# Shaping a nanobody against a four-helix bundle

The target was a four-helix bundle protein from Bacteroidota, possibly one domain of a longer chain: MNFRISKSIRKQKESKQLIHSIKPDKTVKDQLSRASFSIALNIAEGSGRFSKPDRRNFFIVSRGSVFECVAILDILHDSGNIDKHIFDSFLKRADELSRILFVMIKNLS

The starting binder was a 124-residue nanobody: QVQLVESGGGLVQAGGSLTLSCVASGRTFIRNDMGWFRQAPGKEREFVAAIHSVFGVTNYADSVKGRFTISRDDAKNTVYLQMNSLKPEETAVYYCAAGNVFDGSPRPEKYDYWGQGTQVTVSS

Here is the predicted structure of the unmutated complex.
Amino acid sequence: MNFRISKSIRKQKESKQLIHSIKPDKTVKDQLSRASFSIALNIAEGSGRFSKPDRRNFFIVSRGSVFECVAILDILHDSGNIDKHIFDSFLKRADELSRILFVMIKNLS
Amino acid sequence: QVQLVESGGGLVQAGGSLTLSCVASGRTFIRNDMGWFRQAPGKEREFVAAIHSVFGVTNYADSVKGRFTISRDDAKNTVYLQMNSLKPEETAVYYCAAGNVFDGSPRPEKYDYWGQGTQVTVSS
């Protein structure tokens, strides 16, 4: 299906601009809150485990939740629901956290 | 159940510095974004600063950027507000607040938990 060249692309762009002016669904913001909470919960629980495989597994789940947060933040930014400056700040911190968790997981492997 | 207790308020000369602390009780400190608001007599509560619980992203009111710094110490369940170059118009009761406000919202209704406040008085 060739959607890239149809004359409906202009109407689709106009619809995206309208959507970007609309406040995000409460469900999307709730999902971000739950995903960011999951990052913190799994770090705290992993840090309390004696077993290296248990600690590693919790940190793996935590790192997955960082990527989930990034995906949700990208949706919010594309829909115009967060400023670019704030979005870029979150991405920078997410990258740093993902790298820290990667090292923690590697050191327990 | 989150309880927030502010401290560090007091009298300070204009141009001086002061550090506010907010100790959160309960097990949900890590889950909550933290913010500071202030209210002068006869005025509405005004946003000062916020910090995201996990990512540590900060947001500041334009009037305090470059002079105030919000930070958190998760080991102590404490959020701080370092206030430098204080002005007399910054005399107010300062409130600690907590909520899930992923973008550091300046809107007080987005915050679920509030402290009792600490008085800051900046004299000329």
């Amino acid at each position: 299906m060739n959607f890239r060249i149809s004359k409906s692309i202009r109407k689709q762009k106009e619809s995206k601009q309208l959507i970007h002016s609309i406040k995000p669904d409460k469900t999307v913001k709730d999902q971000l809150s739950r995903a960011s909470f999951s990052i913190a919960l799994n770090i705290a629980e992993g840090s309390g485990r004696f077993s290296k495989p248990d600690r590693r597994n919790f940190f793996i789940v935590s790192r997955g939740s960082v990527f989930e947060c990034v995906a949700i933040l990208d949706i919010l930014h594309d829909s115009g629901n967060i400023d670019k400056h704030i979005f870029d700040s979150f991405l920078k911190r997410a990258d740093e956290l993902s790298r820290i968790l990667f090292v923690m997981i590697k050191n327990l492997s | 159940q989150v309880q927030l207790v502010e401290s560090g308020g007091g009298l300070v000369q204009a141009g001086g510095s002061l550090t506010l602390s907010c100790v959160a009780s309960g097990r949900t400190f890590i889950r909550n974004d933290m913010g500071w608001f202030r209210q002068a007599p006869g005025k509405e509560r005004e946003f000062v600063a916020a910090i995201h619980s996990v990512f540590g992203v900060t947001n500041y009111a334009d009037s305090v950027k470059g002079r105030f710094t919000i930070s958190r110490d998760d080991a102590k369940n404490t959020v701080y507000l370092q206030m430098n170059s204080l002005k007399p118009e910054e005399t107010a009761v300062y409130y600690c607040a907590a909520g899930n406000v992923f973008d550091g919202s300046p809107r007080p209704e987005k915050y679920d938990y509030w402290g009792q406040g600490t008085q800051v008085t900046v004299s000329s």

The site was a largely helical surface of the target, where greasy side chains such as L32, F37, I39 and F90 lay among polar and charged ones. In the starting model, the binder's CDR1 met target F37 and A40 through R31 and I30. In CDR2, binder H52, V54, F55 and V57 covered the area around target I39 and F90, while F102 of CDR3 rested against target K29, L32, L76 and I82. Numbering runs sequentially along each chain and follows no antibody scheme.

Every structure and outcome here was computed, and none was measured. Each variant added mutations to the running best and was compared with it.

## The tips of CDR2 and CDR3

The first variant, carrying I30N, F55L and N100T, was predicted to bind far worse than the starting design. The model could not place it reliably, so only the old contacts offer clues. Binder I30 had touched target A40, and binder N100 had only grazed target S33. The binder's F55 ring, however, had sat among target I39, C69, F90, R93 and A94. A smaller leucine may have filled that mostly hydrophobic pocket poorly, though the other mutations could also have contributed.

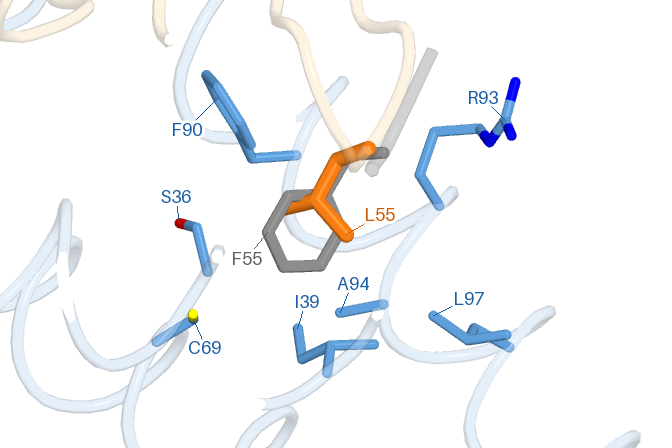
F55L near target I39, C69, F90 and A94, with the old side chain in gray, the new one in orange and target residues in blue. Dashes in these pictures mark polar contacts in a single prediction; the description keeps to bonds found in a majority of the models.

With I30Y, F102Y and G104S, the modelled interface improved, and this variant became the running best. The binder shifted on the target. Its Y102 kept target K29, L32 and I82 and traded L76 for F90, while its Y30 made no stable contact. Where glycine had offered nothing steady, binder S104 lay against target I86 and hydrogen-bonded to target D83, a natural partner for a hydroxyl. Binder V54 also gained target L32 and F90, and binder V57 reached target R93. The new polar contacts and added packing plausibly both helped.

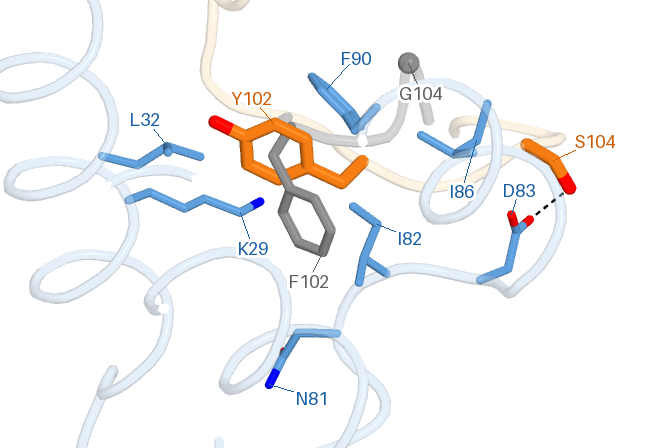
F102Y and G104S near target L32, D83, I86 and F90, with the old binder laid onto the new pose.

F55Y with V57I was predicted to diminish binding sharply, leaving no dependable model of the complex. In the running best, binder F55 lined a pocket that now included target V66 and L97, and binder V57 lay against target S89, F90 and R93. A hydroxyl is costly to bury without a partner, and isoleucine needs more room than valine. Either could explain the loss.

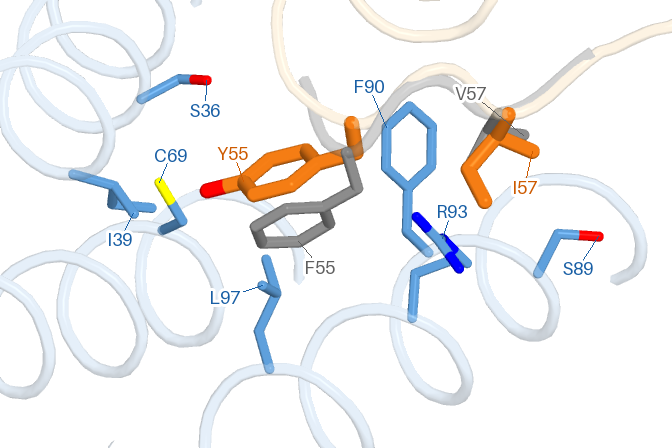
F55Y and V57I, laid onto the earlier pose, near target I39, C69, S89 and F90.

## The edges of the site and its hydrophobic center

Computed binding went up with N32I and G56D, and both were carried forward. Neither binder position touched the target steadily before or after, so direct contacts do not explain the gain. Elsewhere, binder Y30 picked up target S33 and binder S104 settled against target D83, perhaps through a subtle change in loop shape.

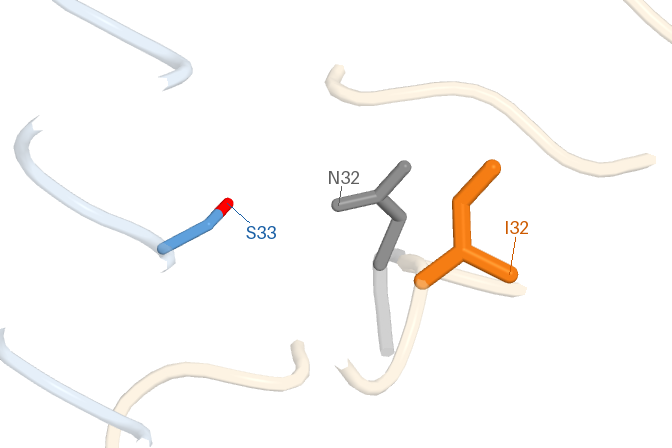
N32I shown with target S33.

Combining F55I, N59S and D103G was predicted to destabilize the complex severely, and no trustworthy arrangement emerged. Binder D103 had been close to target D83, so removing its negative charge might have eased a repulsion. Any such benefit was apparently outweighed. Binder N59 had rested on target I86, and a branched isoleucine at binder position 55 would be a poor copy of a flat ring.

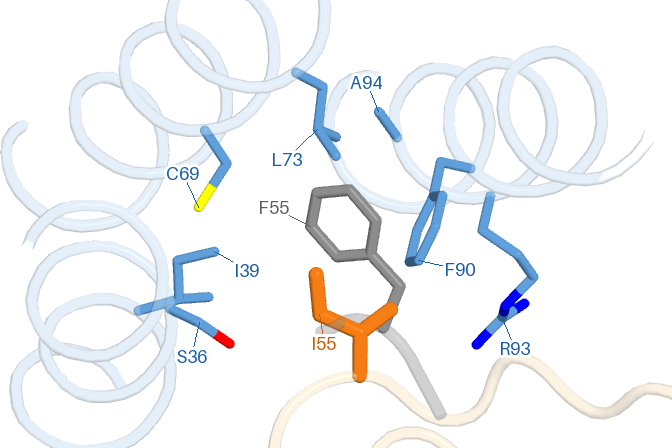
F55I, laid onto the earlier pose, among target I39, C69, F90 and A94.

The variant with Y30R, N100Y and Y102T was also predicted to bind much worse. Binder R30 kept target R34 and F37 but lost S33, and it brought a positive charge close to that of R34. Binder Y100 leaned on target K29 and S33, replacing the asparagine's backbone hydrogen bond to K29. Binder T102 only brushed target N81, I82 and I86, giving up the ring's contacts with K29, L32 and F90, and binder S104 lost its packing against target D83. Repulsion and the missing ring were both likely costs.

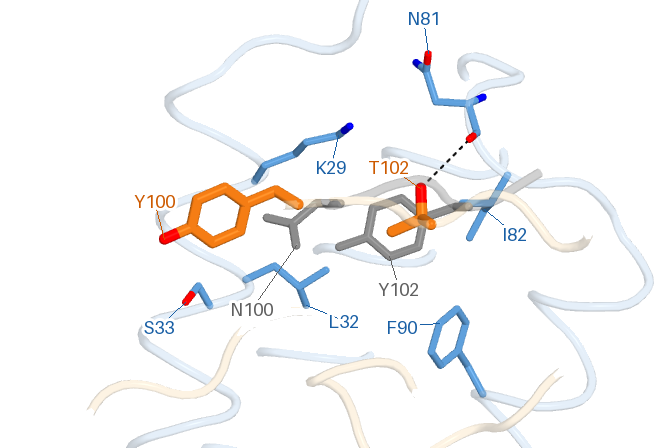
Y102T and N100Y near target K29, L32, S33 and F90.

The modelled interface deteriorated greatly with V54Y, F55I and N59F, to the point that the binder's position was uncertain. Binder V54 had fitted between target L32, S36 and F90, where a tyrosine may have been too large. The variant also removed the binder's F55 ring and put a bulky group where its N59 had met target I86, so no single cause stood out.

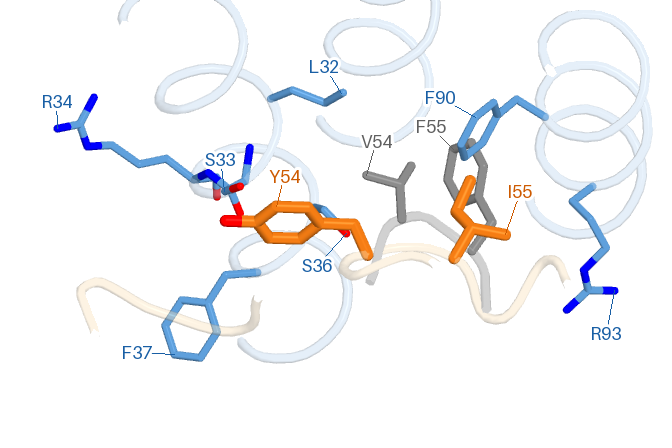
F55I and V54Y, laid onto the earlier pose, near target L32, S36, F37 and F90.

Y30F, V54T and N59R together sent computed binding far down. The binder moved, and its F30 held target F37 but not S33 or R34. Binder T54 retained target F90 while losing L32 and S36, and binder R59 still met target I86. In CDR3, Y102 lost target I82 and S104 lost target I86. Threonine is about the size of valine, so its polarity may have been a poor match for this greasy spot, although it was not tested alone.

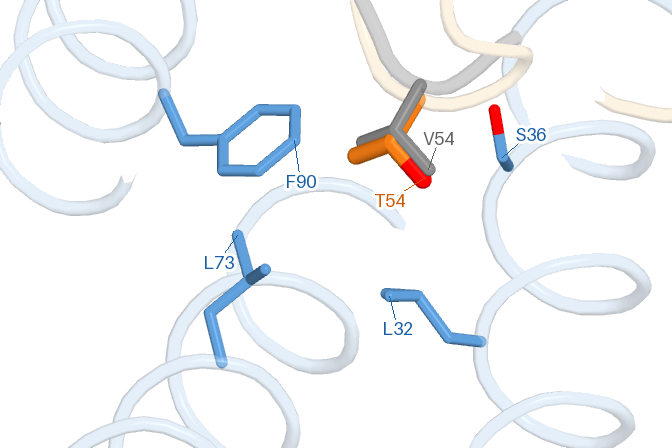
V54T near target L32, S36 and F90.

H52Q, V54I and Y102S were predicted to diminish binding heavily, and the model settled on no convincing placement. All of the original binder residues had touched target F90. Removing the rings at 52 and 102 while enlarging the valine probably disrupted the fit around that side chain.

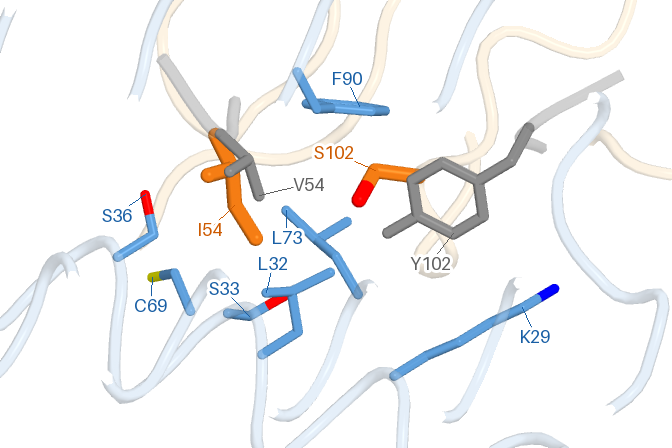
Y102S and V54I, laid onto the earlier pose, near target K29, L32, S36 and F90.

## The flanking contacts of CDR1 and CDR3

S53A, Y102F and S104K left computed binding about unchanged, and the running best stayed as it was. Binder A53 preserved a hydrogen bond to target S36, which ran through the backbone and needed no serine hydroxyl. Binder F102 kept target I82 and F90, lost K29 and L32, and formed a backbone-to-backbone hydrogen bond with D83. Binder K104 still touched target D83 but gave up the serine's hydrogen bonds and its contact with I86, while binder V54 gained target C69. Gains and losses seemed to balance, suggesting that the ring at 102 mattered more than its hydroxyl.

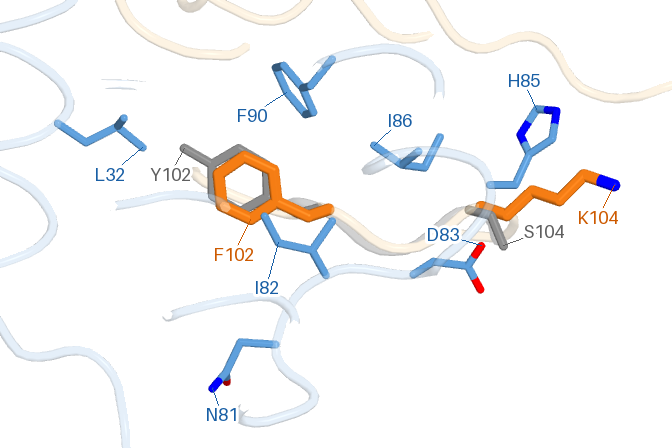
Y102F and S104K near target I82, D83, I86 and F90.

The variant carrying Y30F, V57Y and N100D was predicted to bind far worse and could not be positioned with any certainty. Binder Y30 had spanned target S33, R34 and F37, and binder N100 had made a backbone hydrogen bond to target K29. The largest change in size was at binder position 57, where tyrosine may have crowded target S89, F90 and R93.

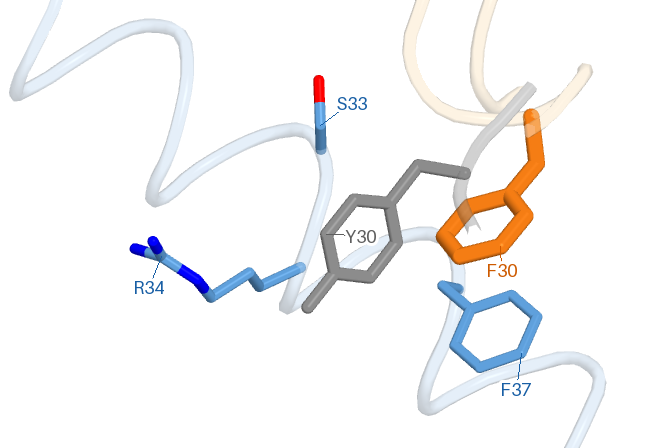
Y30F, laid onto the earlier pose, beside target S33, R34 and F37.

With Y30Q, F55L and S104R, the modelled interface deteriorated badly and the binder shifted. Its Q30 made no lasting contact. Its L55 touched target A94 and formed a backbone hydrogen bond to R93, but lost the ring's packing against I39, V66, C69, F90, R93 and L97. Binder R104 left target D83 and I86 to hydrogen-bond with H85, and binder Y102 lost target K29 and L32. The largely vacated pocket supported the idea that leucine could not stand in for phenylalanine.

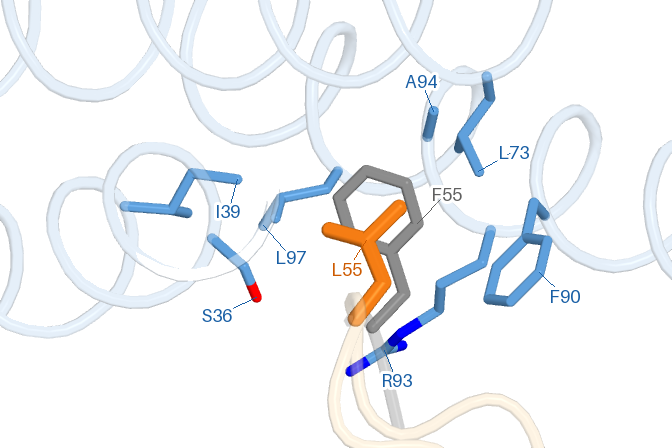
F55L near target I39, F90, R93, A94 and L97.

R31I, S53L and N100P were predicted to boost binding, and this variant became the running best. The mutated residues themselves did little at the interface. Binder position 31 had no steady contact before or after, binder L53 lost the backbone hydrogen bond to target S36, and binder P100 only skimmed target S33, without the old bond to K29.

The binder shifted, however, bringing its unchanged F29 against target F37, L41 and A44. Binder Y30 let go of target S33, and binder V54 of target L32 and F90. The new hydrophobic patch may have outweighed those losses. Proline restricts a backbone and could have helped reshape CDR3, but its effect was not isolated.

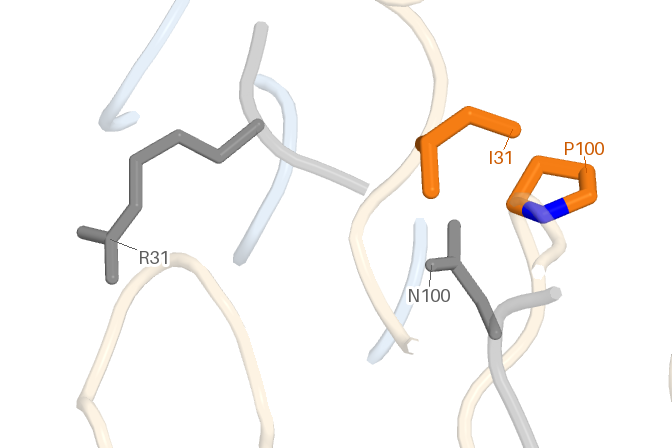
N100P and R31I, with the old binder laid onto the new pose and no target residue close enough to be drawn.

## The surfaces around target F90 and F37

F55K with V57T was predicted to destabilize the complex greatly, and no credible docking remained. Binder F55 had still occupied the pocket of target I39, C69, F90, R93 and A94, with binder V57 against target S89 and F90. Lysine would bring a positive charge into greasy surroundings beside an arginine, and threonine would add further polarity. Both seemed ill suited to this surface.

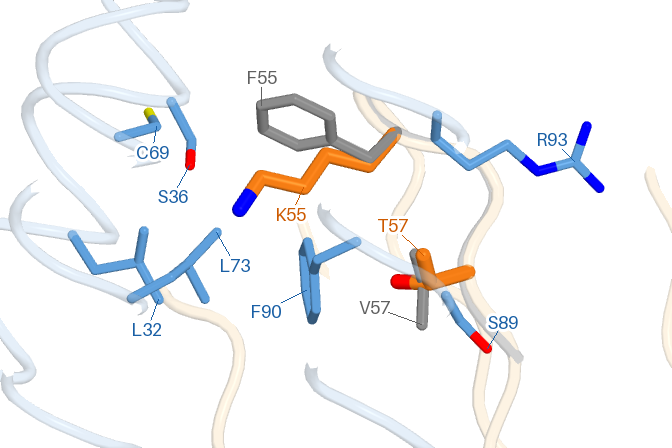
F55K and V57T, laid onto the earlier pose, near target C69, S89, F90 and R93.

Computed binding dropped steeply with P100L and Y102S, again without a reliable structure. Binder P100 had made little contact, but binder Y102 had lain against target L32 and F90, with a backbone hydrogen bond to target S33. Serine could not cover the same surface, and losing the proline may have loosened the loop.

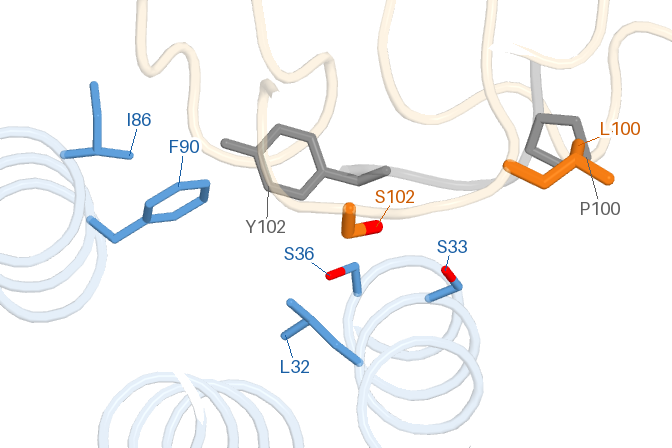
Y102S and P100L near target L32, S33 and F90.

P100Y, Y102H and D103T were likewise predicted to bind much worse, with the binder's placement unresolved. Histidine kept a ring at binder position 102, but a smaller and more polar one for target L32 and F90. The proline was removed too, along with the charge of binder D103, which in the running best formed a salt bridge with target K29.

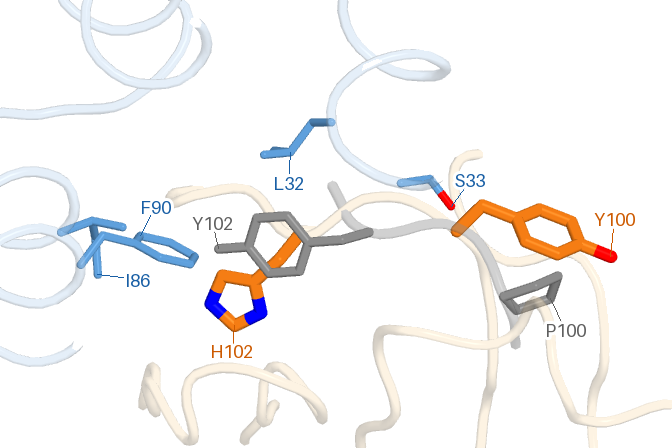
Y102H and P100Y near target L32, S33, I86 and F90.

F29Y with S104F was predicted to diminish binding, plainly but less severely. Binder F104 gained broad contact with target L32, L73, L76, I82, I86 and F90, whereas the serine had touched I82 and hydrogen-bonded to the backbone of N81. Yet binder Y102 lost target L32, and binder Y29 only grazed target F37, leaving L41 and A44. The added hydroxyl may have suited that hydrophobic patch poorly, and the new ring at 104 may have competed with Y102.

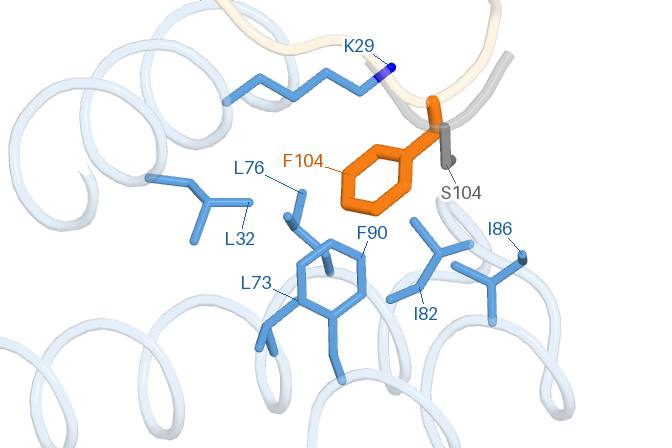
S104F among target L32, L73, L76, I82, I86 and F90.

The modelled interface deteriorated drastically with H52N, V54L and D103E, which gave no well-defined complex. Binder H52 had hydrogen-bonded to target S36 while resting on F90, binder V54 had met target S36 and I39, and binder D103 had paired with target K29. The replacements were chemically similar to the originals, so the loss suggested that exact length and shape mattered in at least one of these places.

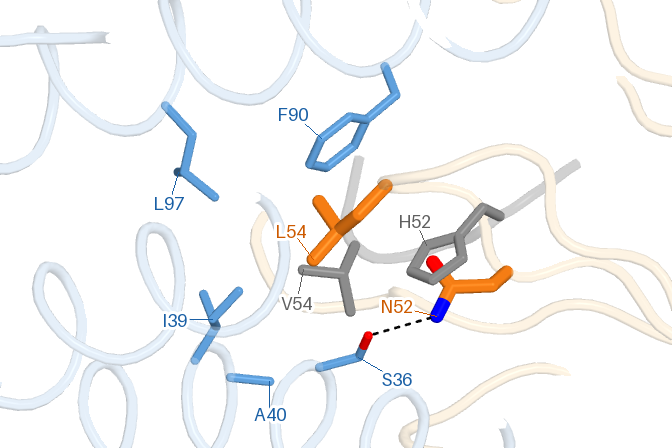
V54L and H52N near target S36, I39 and F90.

## The whole interface

The best design overall was the variant that added R31I, S53L and N100P to the earlier I30Y, F102Y, G104S, N32I and G56D. It was predicted to bind far better than the start, with a confidently modelled interface.

Its sequence was: QVQLVESGGGLVQAGGSLTLSCVASGRTFYIIDMGWFRQAPGKEREFVAAIHLVFDVTNYADSVKGRFTISRDDAKNTVYLQMNSLKPEETAVYYCAAGPVYDSSPRPEKYDYWGQGTQVTVSS

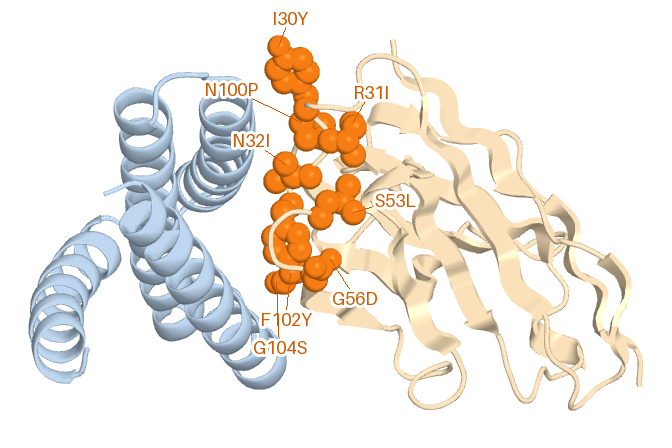
The final complex, with the target in pale blue, the binder in pale orange and side chains that differ from the start as orange spheres.

Because mutations always came in groups, what this target wants from a binder has to be inferred. The predictions favor a hydrophobic center around target F90, with binder F55 in the pocket lined by target I39, C69 and A94. Every variant that replaced this phenylalanine was predicted to bind far worse. So was every variant that altered binder H52, V54 or V57, which argues for a histidine able to reach target S36 and F90, and for compact, nonpolar valines.

In CDR3, the predictions favor tyrosine or phenylalanine at binder position 102 against target F90, with P100 nearby, D103 paired with target K29, and a small polar S104 by target N81 and I82. In CDR1, they favor F29 on the patch formed by target F37, L41 and A44, with Y30 and I32 also meeting F37.

They disfavor small or more polar replacements for the ring at binder position 102, hydroxyls added to binder F29 or F55, and positive charges near target R34 or R93. Extra packing at one position was not enough when established contacts were lost elsewhere.